The binder covers hydrophobic patches on both lobes of the calcium sensor calmodulin, surfaces rich in methionine, leucine and phenylalanine and bordered by acidic side chains. Its helix 1 lies mainly against the target's C-terminal lobe, and its helix 2 against the N-terminal lobe.

Target sequence: MTHLYDLQEFKEAFALFDKDGDGTITIKELGMVMRSLGQNPSQQDLKEMIKEVDFDGNGMIDFNEFLALMANKLRDTDLEEEYITAFKIFDRDGDGLLSAQELKHVLINMGEKLSDQDVEDMIHEVDSDGDGQITLEEFIKLLNWK

Starting binder: KKKLKKLKRKYLRAALLYLVFGAVFEERIKKAAEEGDEEELEKAITDYYWRTMFQMMRIILYKEELEEAEEEEEEEEEEEEENQ

Predicted starting complex, target first:
Amino acid sequence: MTHLYDLQEFKEAFALFDKDGDGTITIKELGMVMRSLGQNPSQQDLKEMIKEVDFDGNGMIDFNEFLALMANKLRDTDLEEEYITAFKIFDRDGDGLLSAQELKHVLINMGEKLSDQDVEDMIHEVDSDGDGQITLEEFIKLLNWK
Amino acid sequence: KKKLKKLKRKYLRAALLYLVFGAVFEERIKKAAEEGDEEELEKAITDYYWRTMFQMMRIILYKEELEEAEEEEEEEEEEEEENQ
């Protein structure tokens, strides 16, 4: 299980899938939840996702299977490499710095519950020299913030 | 007040992780398709769905907690104004 997430978060996420409360997630429930989140997986995508976790081959996912999968998908070592890759993609100028204003704009547009000042305060806590630029180290710190 | 700030940080981090996985997924898909690596393509798609879906669920859960915390703070402010 990853250091960044606790068991309660996984329990709450599993409960969103398990709409009838029987302790399992079916392919149908997986597809329904994903579509409610705005994703459009194909039937083949859903089968491949279930195949990764359905250790006993019954077409259902219990909580322990879900937990084992998420622990594997969210290992700290894999996540850090992905953070570095994403930073390079976001750093369009390739100068090793990401504009705090660009990050703020993206975050505000995604999160209707956060004000401009809320985002500025959070970015300021990691922007050690206050120059409006975020280094890779500061970006990783923000993503690992509890 | 401290509770609200901590919830906003959790919400922001979940939103940012969703963007991170989206960007990384796009690059993994492009690379796998160029190389004709069907096994990596399948893995990239399933990794993307599981990781982004988890972050979206966290965003939903934190959004609900933020709404409750904001209502509590508004009630406290109204009480303070009445006591002035």
């Amino acid at each position: 299980m990853t250091h960044l997430y606790d068991l309660q978060e996984f329990k709450e996420a599993f409960a969103l899938f398990d709409k009838d409360g029987d302790g399992t997630i079916t392919i149908k429930e997986l597809g329904m939840v994903m579509r409610s989140l705005g994703q459009n997986p194909s039937q083949q995508d859903l089968k491949e996702m279930i195949k990764e976790v359905d250790f006993d081959g019954n077409g259902m996912i219990d909580f322990n299977e879900f937990l084992a999968l998420m622990a594997n998908k969210l290992r700290d070592t894999d996540l850090e490499e992905e953070y570095i890759t994403a930073f390079k993609i976001f750093d369009r100028d390739g100068d090793g710095l990401l504009s705090a204003q660009e990050l703020k704009h993206v975050l505000i547009n995604m999160g209707e519950k956060l004000s401009d000042q809320d985002v500025e305060d959070m970015i300021h806590e990691v922007d050690s020299d206050g120059d409006g630029q975020i280094t890779l180290e500061e970006f990783i710190k923000l993503l690992n913030w509890k | 007040k401290k509770k609200l700030k901590k919830l906003k940080r959790k919400y922001l981090r979940a939103a940012l992780l969703y963007l991170v996985f989206g960007a990384v997924f796009e690059e993994r898909i492009k690379k796998a398709a160029e190389e004709g690596d069907e096994e990596e393509l399948e893995k990239a798609i399933t990794d993307y769905y599981w990781r982004t879906m988890f972050q979206m669920m966290r965003i939903i859960l934190y959004k609900e907690e933020l709404e409750e915390a904001e209502e509590e703070e508004e009630e406290e402010e109204e009480e303070e104004e009445e006591n002035q």

All structures and outcomes here are computed predictions, and none comes from an experiment. Each trial edits the current lead, the best binder so far, and is compared with it.

## Trial 1

Problem: What does R51->G/M57->R/E70->D do to the starting design?

Solution: It is expected to give a weaker binder and is dropped. In helix 2, R51 formed a salt bridge with target E82, E70 paired with target K113, and M57 lay against target A13, L16 and F17. The variant cannot be placed reliably, so its contacts are unknown. A charge in that greasy patch or a helix-loosening glycine could be responsible.

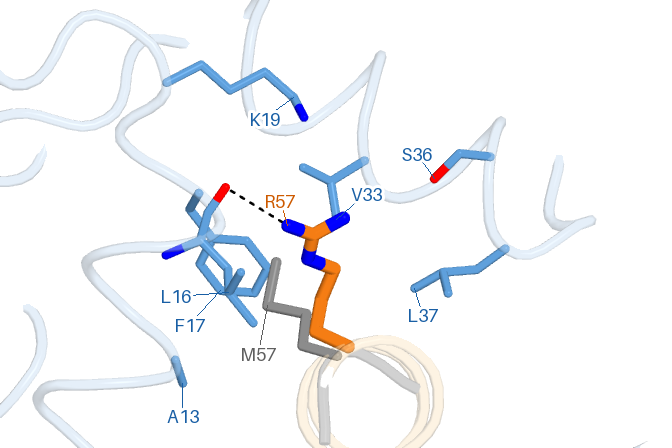
M57->R beside target A13, L16 and F17, with the old side chain gray, the new one orange and target residues blue. These views use one predicted model apiece and draw its polar contacts as dashes; a bond that most other predictions lack is treated as absent in the text.

## Trial 2

Problem: How does L19->M/F21->L/D47->H/Y48->Q fare?

Solution: A weaker binder is expected, so the current lead stays. In helix 1, M19 keeps leucine's partners, but L21 loses the ring's contacts with target L74 and L79. In helix 2, H47 trades a salt bridge to target K73 for a backbone hydrogen bond, while position 48 had little contact to lose. The lost packing and charge pair are both plausible causes.

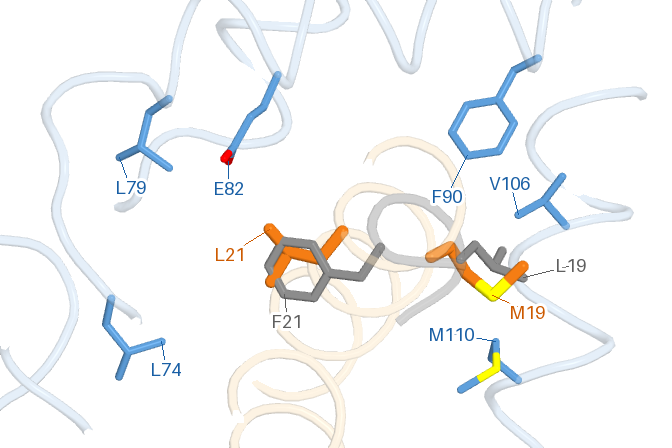
L19->M and F21->L with target L74, L79, V106 and M110.

## Trial 3

Problem: What follows from Y11->F/I45->V/Q55->K?

Solution: This design is expected to be a weaker binder and is set aside. Binder Y11 hydrogen-bonded to the backbone of target M110, Q55 bonded to target Y5, and I45 only grazed the target. Phenylalanine lacks tyrosine's hydroxyl, but the new complex is too uncertain to show what is lost.

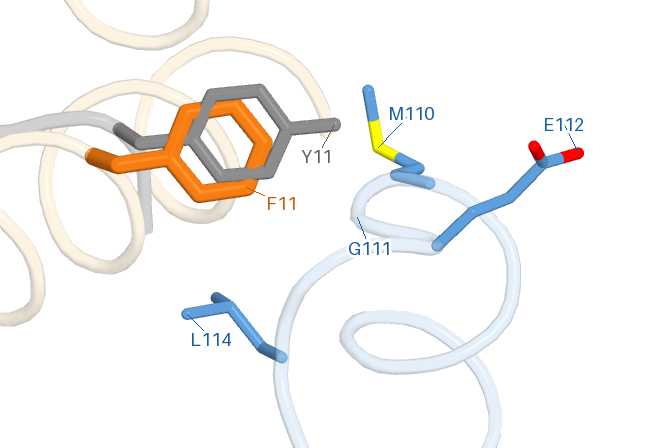
Y11->F near target M110, G111 and L114.

## Trial 4

Problem: What does L17->H do alone?

Solution: It is expected to make a stronger binder, which becomes the current lead. This helix 1 leucine touched target Y5, Y83 and L143. Histidine keeps the latter two and adds a hydrogen bond to target Y83, suggesting that a polar ring suits a site offering both packing and a bonding partner.

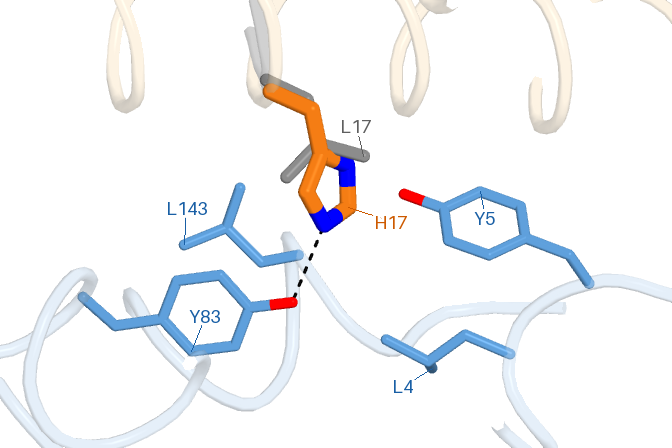
L17->H among target Y5, Y83 and L143.

## Trial 5

Problem: How does L12->I compare?

Solution: Predicted binding is about the same, and leucine stays. Isoleucine in helix 1 still meets target L107 and M122, while exchanging target L142 for L114 and V119. The patch appears to accept either branched shape.

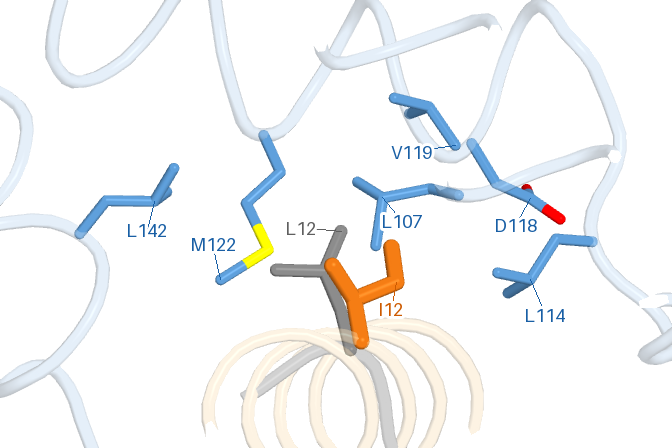
L12->I with target L107, V119, M122 and L142.

## Trial 6

Problem: What comes of K6->R/R9->Y/E70->Q?

Solution: The variant is expected to be a comparable binder and is not kept. In helix 1, Y9 replaces arginine's salt bridge to target E125 with a hydrogen bond and still rests on target M122 and W145. Neither residue at position 6 has a lasting partner. Binder Q70 gives up the bridge to target K113, which seems dispensable.

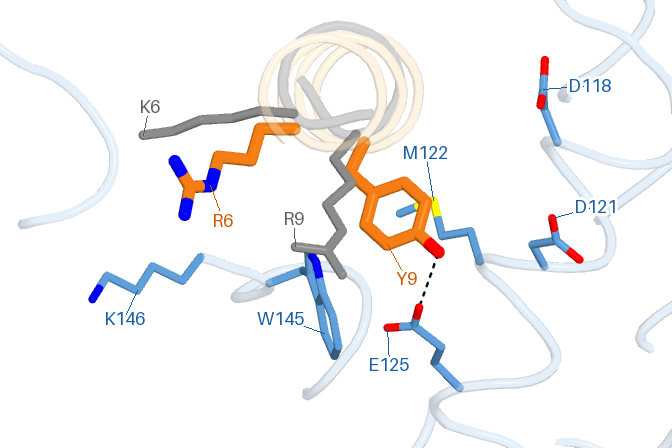
R9->Y and K6->R near target M122, E125 and W145.

## Trial 7

Problem: What is the effect of K8->A/R58->L/E70->I?

Solution: Little change in binding is expected, and the current lead stands. The edits remove salt bridges to target D118, E9 and K113, respectively. Meanwhile binder K10 pairs with target E9 and binder R13 reaches target L4, which may offset the losses.

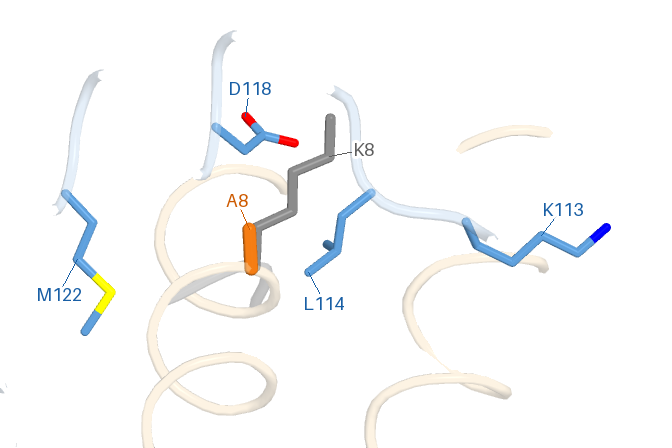
K8->A beside target L114, D118 and M122.

## Trial 8

Problem: How does L16->F/E42->T/F54->H turn out?

Solution: It is expected to be a much weaker binder and is discarded. In helix 1, F16 adds target F139 to its neighbours. In helix 2, T42 still touches target E48, but H54 loses phenylalanine's contacts with target Y5 and A13. A polar ring in that hydrophobic site, or crowding at position 16, could explain the drop.

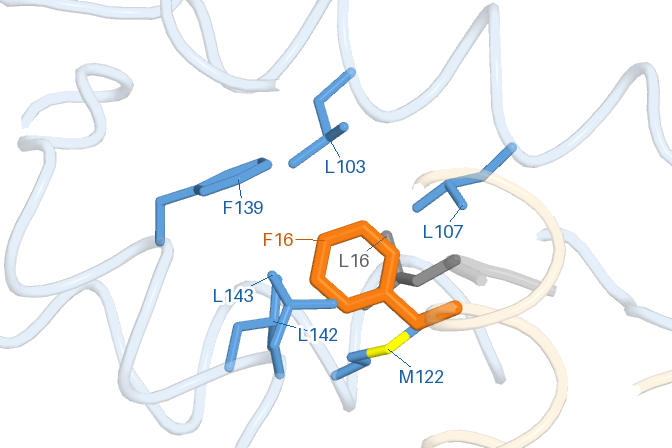
Binder L16->F among target L103, L107, F139 and L142.

## Trial 9

Problem: What happens with K8->R?

Solution: An equally strong binder, roughly, is expected, so lysine remains. Arginine reproduces the salt bridge from helix 1 to target D118 and the packing against target L114 and M122, as suits another long, positive side chain.

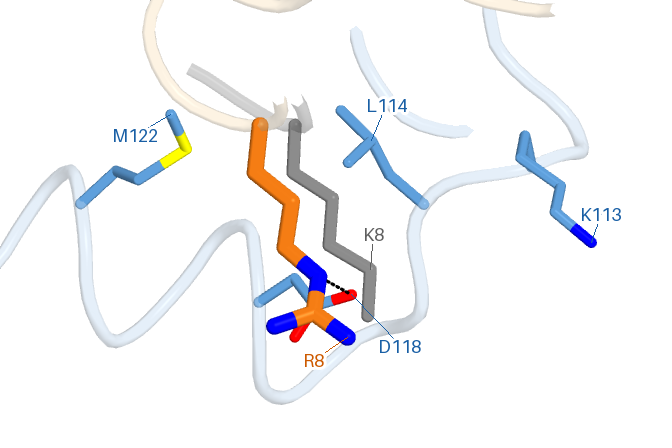
K8->R with target L114, D118 and M122.

## Trial 10

Problem: Where does R13->H leave the design?

Solution: Expected binding is essentially level, and the edit is not adopted. From helix 1, arginine lay along target L143, N144 and W145 and bonded to the W145 backbone. Histidine bonds to the backbone of target L143 instead, so the longer reach seems unnecessary.

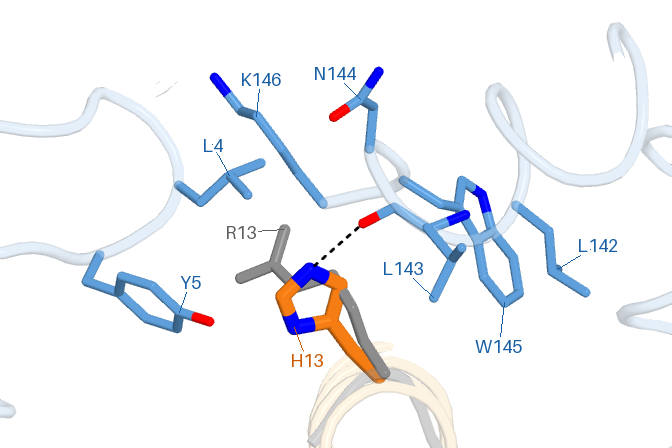
R13->H near target L143, N144 and W145.

## Trial 11

Problem: What does R13->P/E27->N/M57->L bring?

Solution: The result is expected to be a similar binder, leaving the current lead in place. Binder P13 loses the bond to the backbone of target W145, and N27 loosens contact with target I89. Binder L57 keeps methionine's partners and adds target L37. Proline usually strains a helix, and the contacts do not clearly explain its tolerance here.

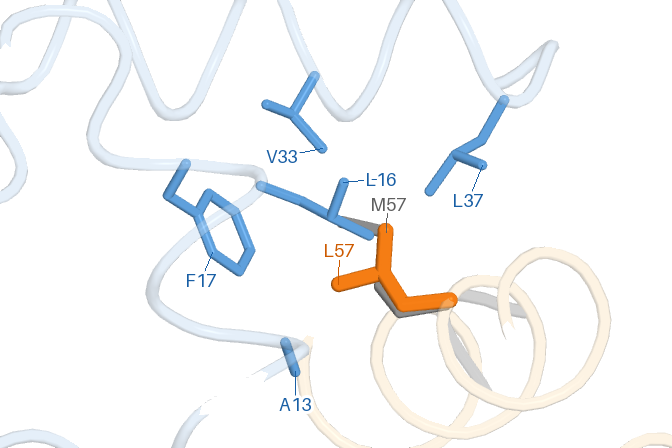
M57->L against target A13, L16, F17 and L37.

## Trial 12

Problem: How does the design respond to Y11->N/L16->K/Y49->W/E65->R?

Solution: It is expected to become a weaker binder, and the edits are dropped. In helix 2, W49 gains a hydrogen bond to target D45, and R65 a salt bridge to target E12. In helix 1, however, N11 only skims the surface and K16 loses target L103 and L107. Putting a charge at this hydrophobic position may outweigh the gains.

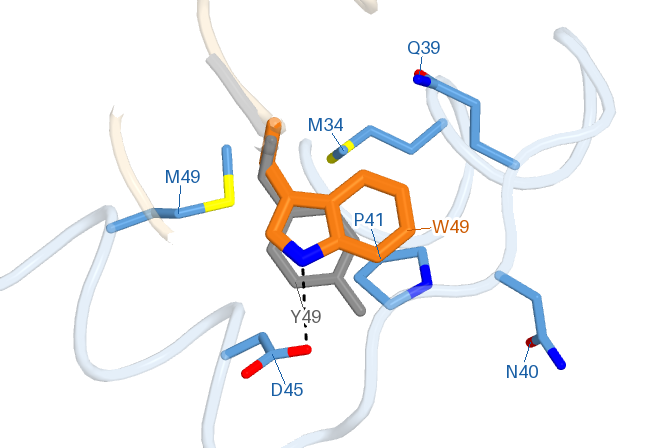
Y49->W beside target M34, Q39, P41 and D45.

## Trial 13

Problem: What results from L12->M/I45->V/R51->E?

Solution: A weaker binder is expected, so nothing carries forward. Binder M12 meets the same residues as the tolerated isoleucine of trial 5, and position 45 stays marginal. That points tentatively to E51 in helix 2, whose reversed charge ends the salt bridge with target E82.

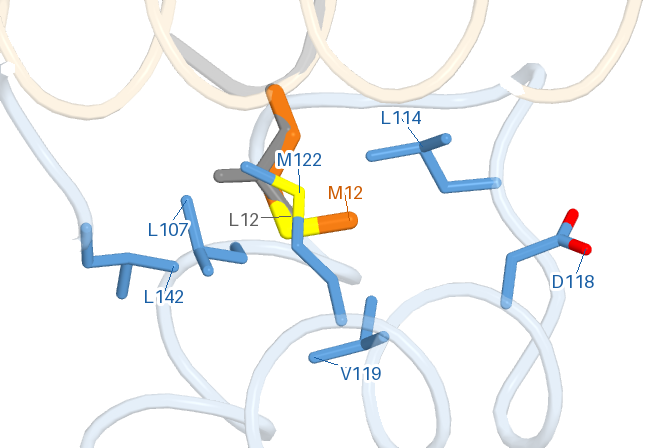
L12->M with target L107, L114, V119 and M122.

## Trial 14

Problem: How does R9->Y/Y11->Q/R58->Q perform?

Solution: The variant is expected to be a stronger binder and becomes the current lead. Binder Y9 and Q58 exchange salt bridges for hydrogen bonds, to target E125 and the backbone of target E9. Binder Q11 shifts a backbone bond from target E112 to K113. Elsewhere, binder K10 pairs with target E9 and R13 reaches target L4. Neutral hydrogen bonders seem to suit these edges, but no edit is isolated, and R9->Y brought no net gain in trial 6.

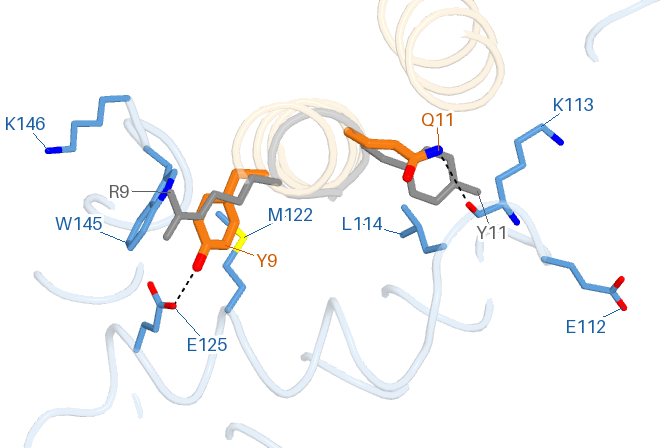
R9->Y and Y11->Q near target K113, L114, E125 and W145.

## Trial 15

Problem: What does T46->N/Y49->V/M57->Q yield?

Solution: It is expected to yield a far weaker binder and is rejected. In helix 2, T46 met target E48 and M49, Y49 spanned a patch including target M34 and P41, and M57 covered hydrophobic residues. No dependable model of the new complex emerges, though losing the large ring while adding polar amides plausibly undermines this face.

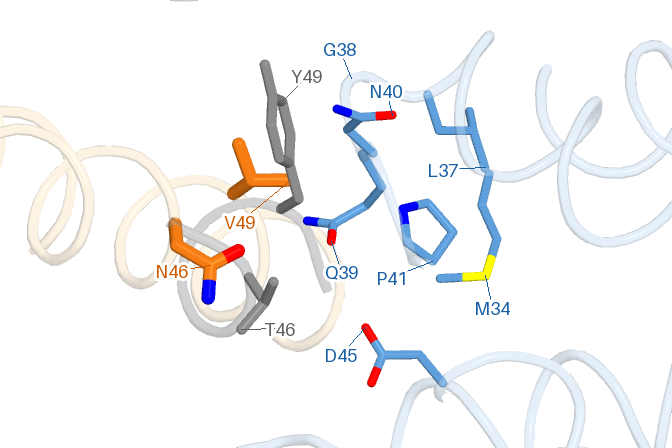
Y49->V and T46->N with target M34, Q39, P41 and D45.

## Trial 16

Problem: What is the outcome of E42->H?

Solution: Binding is expected to stay much the same, and glutamate is retained. Histidine removes a negative charge in helix 2 close to target E48 but hardly reaches that residue. The repulsion apparently costs little.

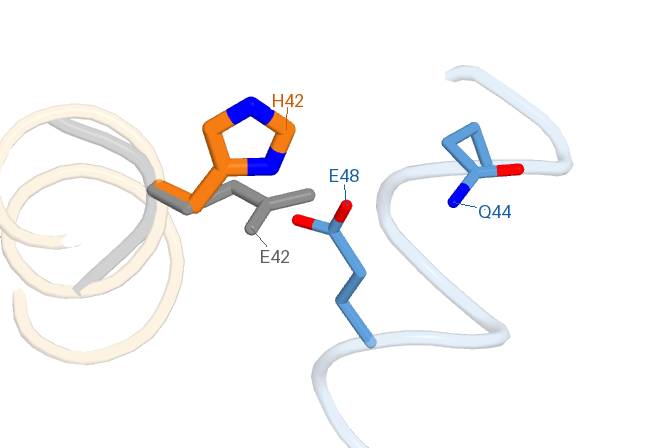
E42->H near target Q44 and E48.

## Trial 17

Problem: How does L12->I/F25->Y/E27->D/M57->A compare?

Solution: A stronger binder is expected, and it takes over as the current lead. Binder I12 exchanges target L107 for D118, D27 still meets target I89, and Y25 makes no lasting contact. Binder A57 only brushes methionine's former patch, while Y9 and R13 gain packing against target E125 and W145. A smaller residue 57 might let the helices settle differently, but the contacts leave the gain unexplained.

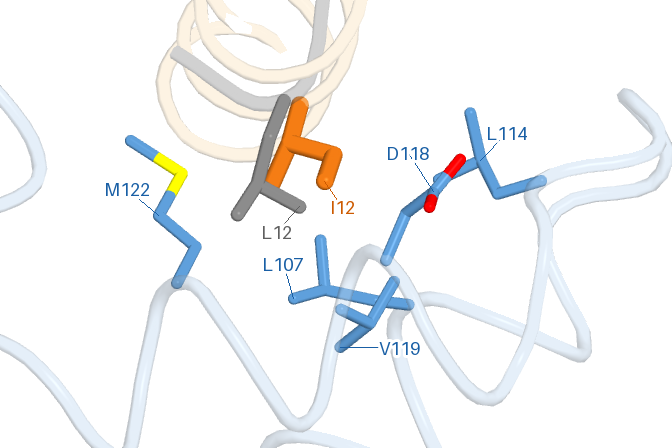
L12->I among target L107, D118, V119 and M122.

## Trial 18

Problem: What happens with E42->K/Q55->E/I59->T/Y62->N?

Solution: This variant is expected to be a weaker binder, and the current lead holds. In helix 2, K42 still touches target E48 and E55 still bonds to target Y5. However, T59 loses target E112, and N62 loses target Y5 and E9, so these smaller side chains may be the cause.

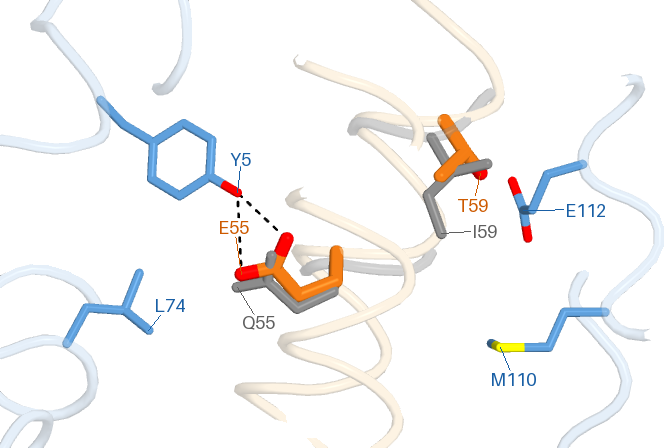
Q55->E and I59->T with target Y5, L74, M110 and E112.

## The resulting design

The best design comes from trial 17 and is expected to be a far stronger binder than the start. It carries R9->Y/Y11->Q/L12->I/L17->H/F25->Y/E27->D/M57->A/R58->Q.

Final binder: KKKLKKLKYKQIRAALHYLVFGAVYEDRIKKAAEEGDEEELEKAITDYYWRTMFQMAQIILYKEELEEAEEEEEEEEEEEEENQ

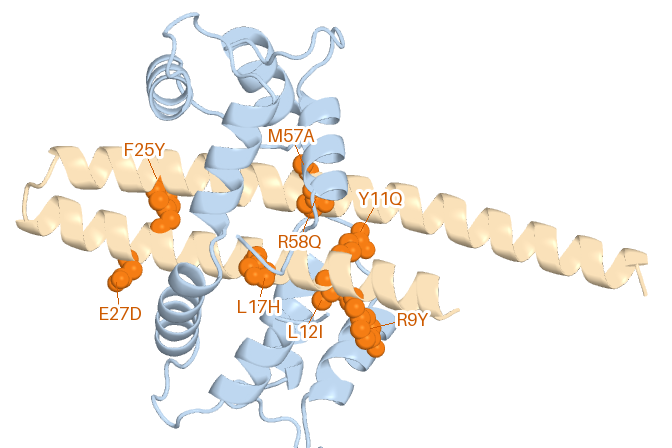
The whole final complex, with the target pale blue, the binder pale orange and side chains that differ from the start as orange spheres.

## What this target wants

The predictions favor a hydrophobic face on each helix. Binder I12, L16, L19, V20 and A23 supply aliphatic packing against the C-terminal lobe, and F21 covers target L74 and L79. Binder Y49, W50, M53 and F54 fill the N-terminal lobe with large, mostly aromatic side chains. Position 57 can be as small as alanine.

Around these faces, the predictions favor hydrogen bonders. Histidine at 17, facing target Y83, is the only gain traced to a single edit, while binder Y9, Q11 and Q58 succeed as a group. Binder R51, paired with target E82, appears worth keeping, as do I59 and Y62, whereas the salt bridges from positions 8 and 70 seem optional.

The cautions come from combined edits and are therefore inferences. The predictions disfavor a bulky ring or a charge at binder position 16, smaller residues at 21 or 49, polar side chains at 54 or 57, and loss of the positive charge at 51.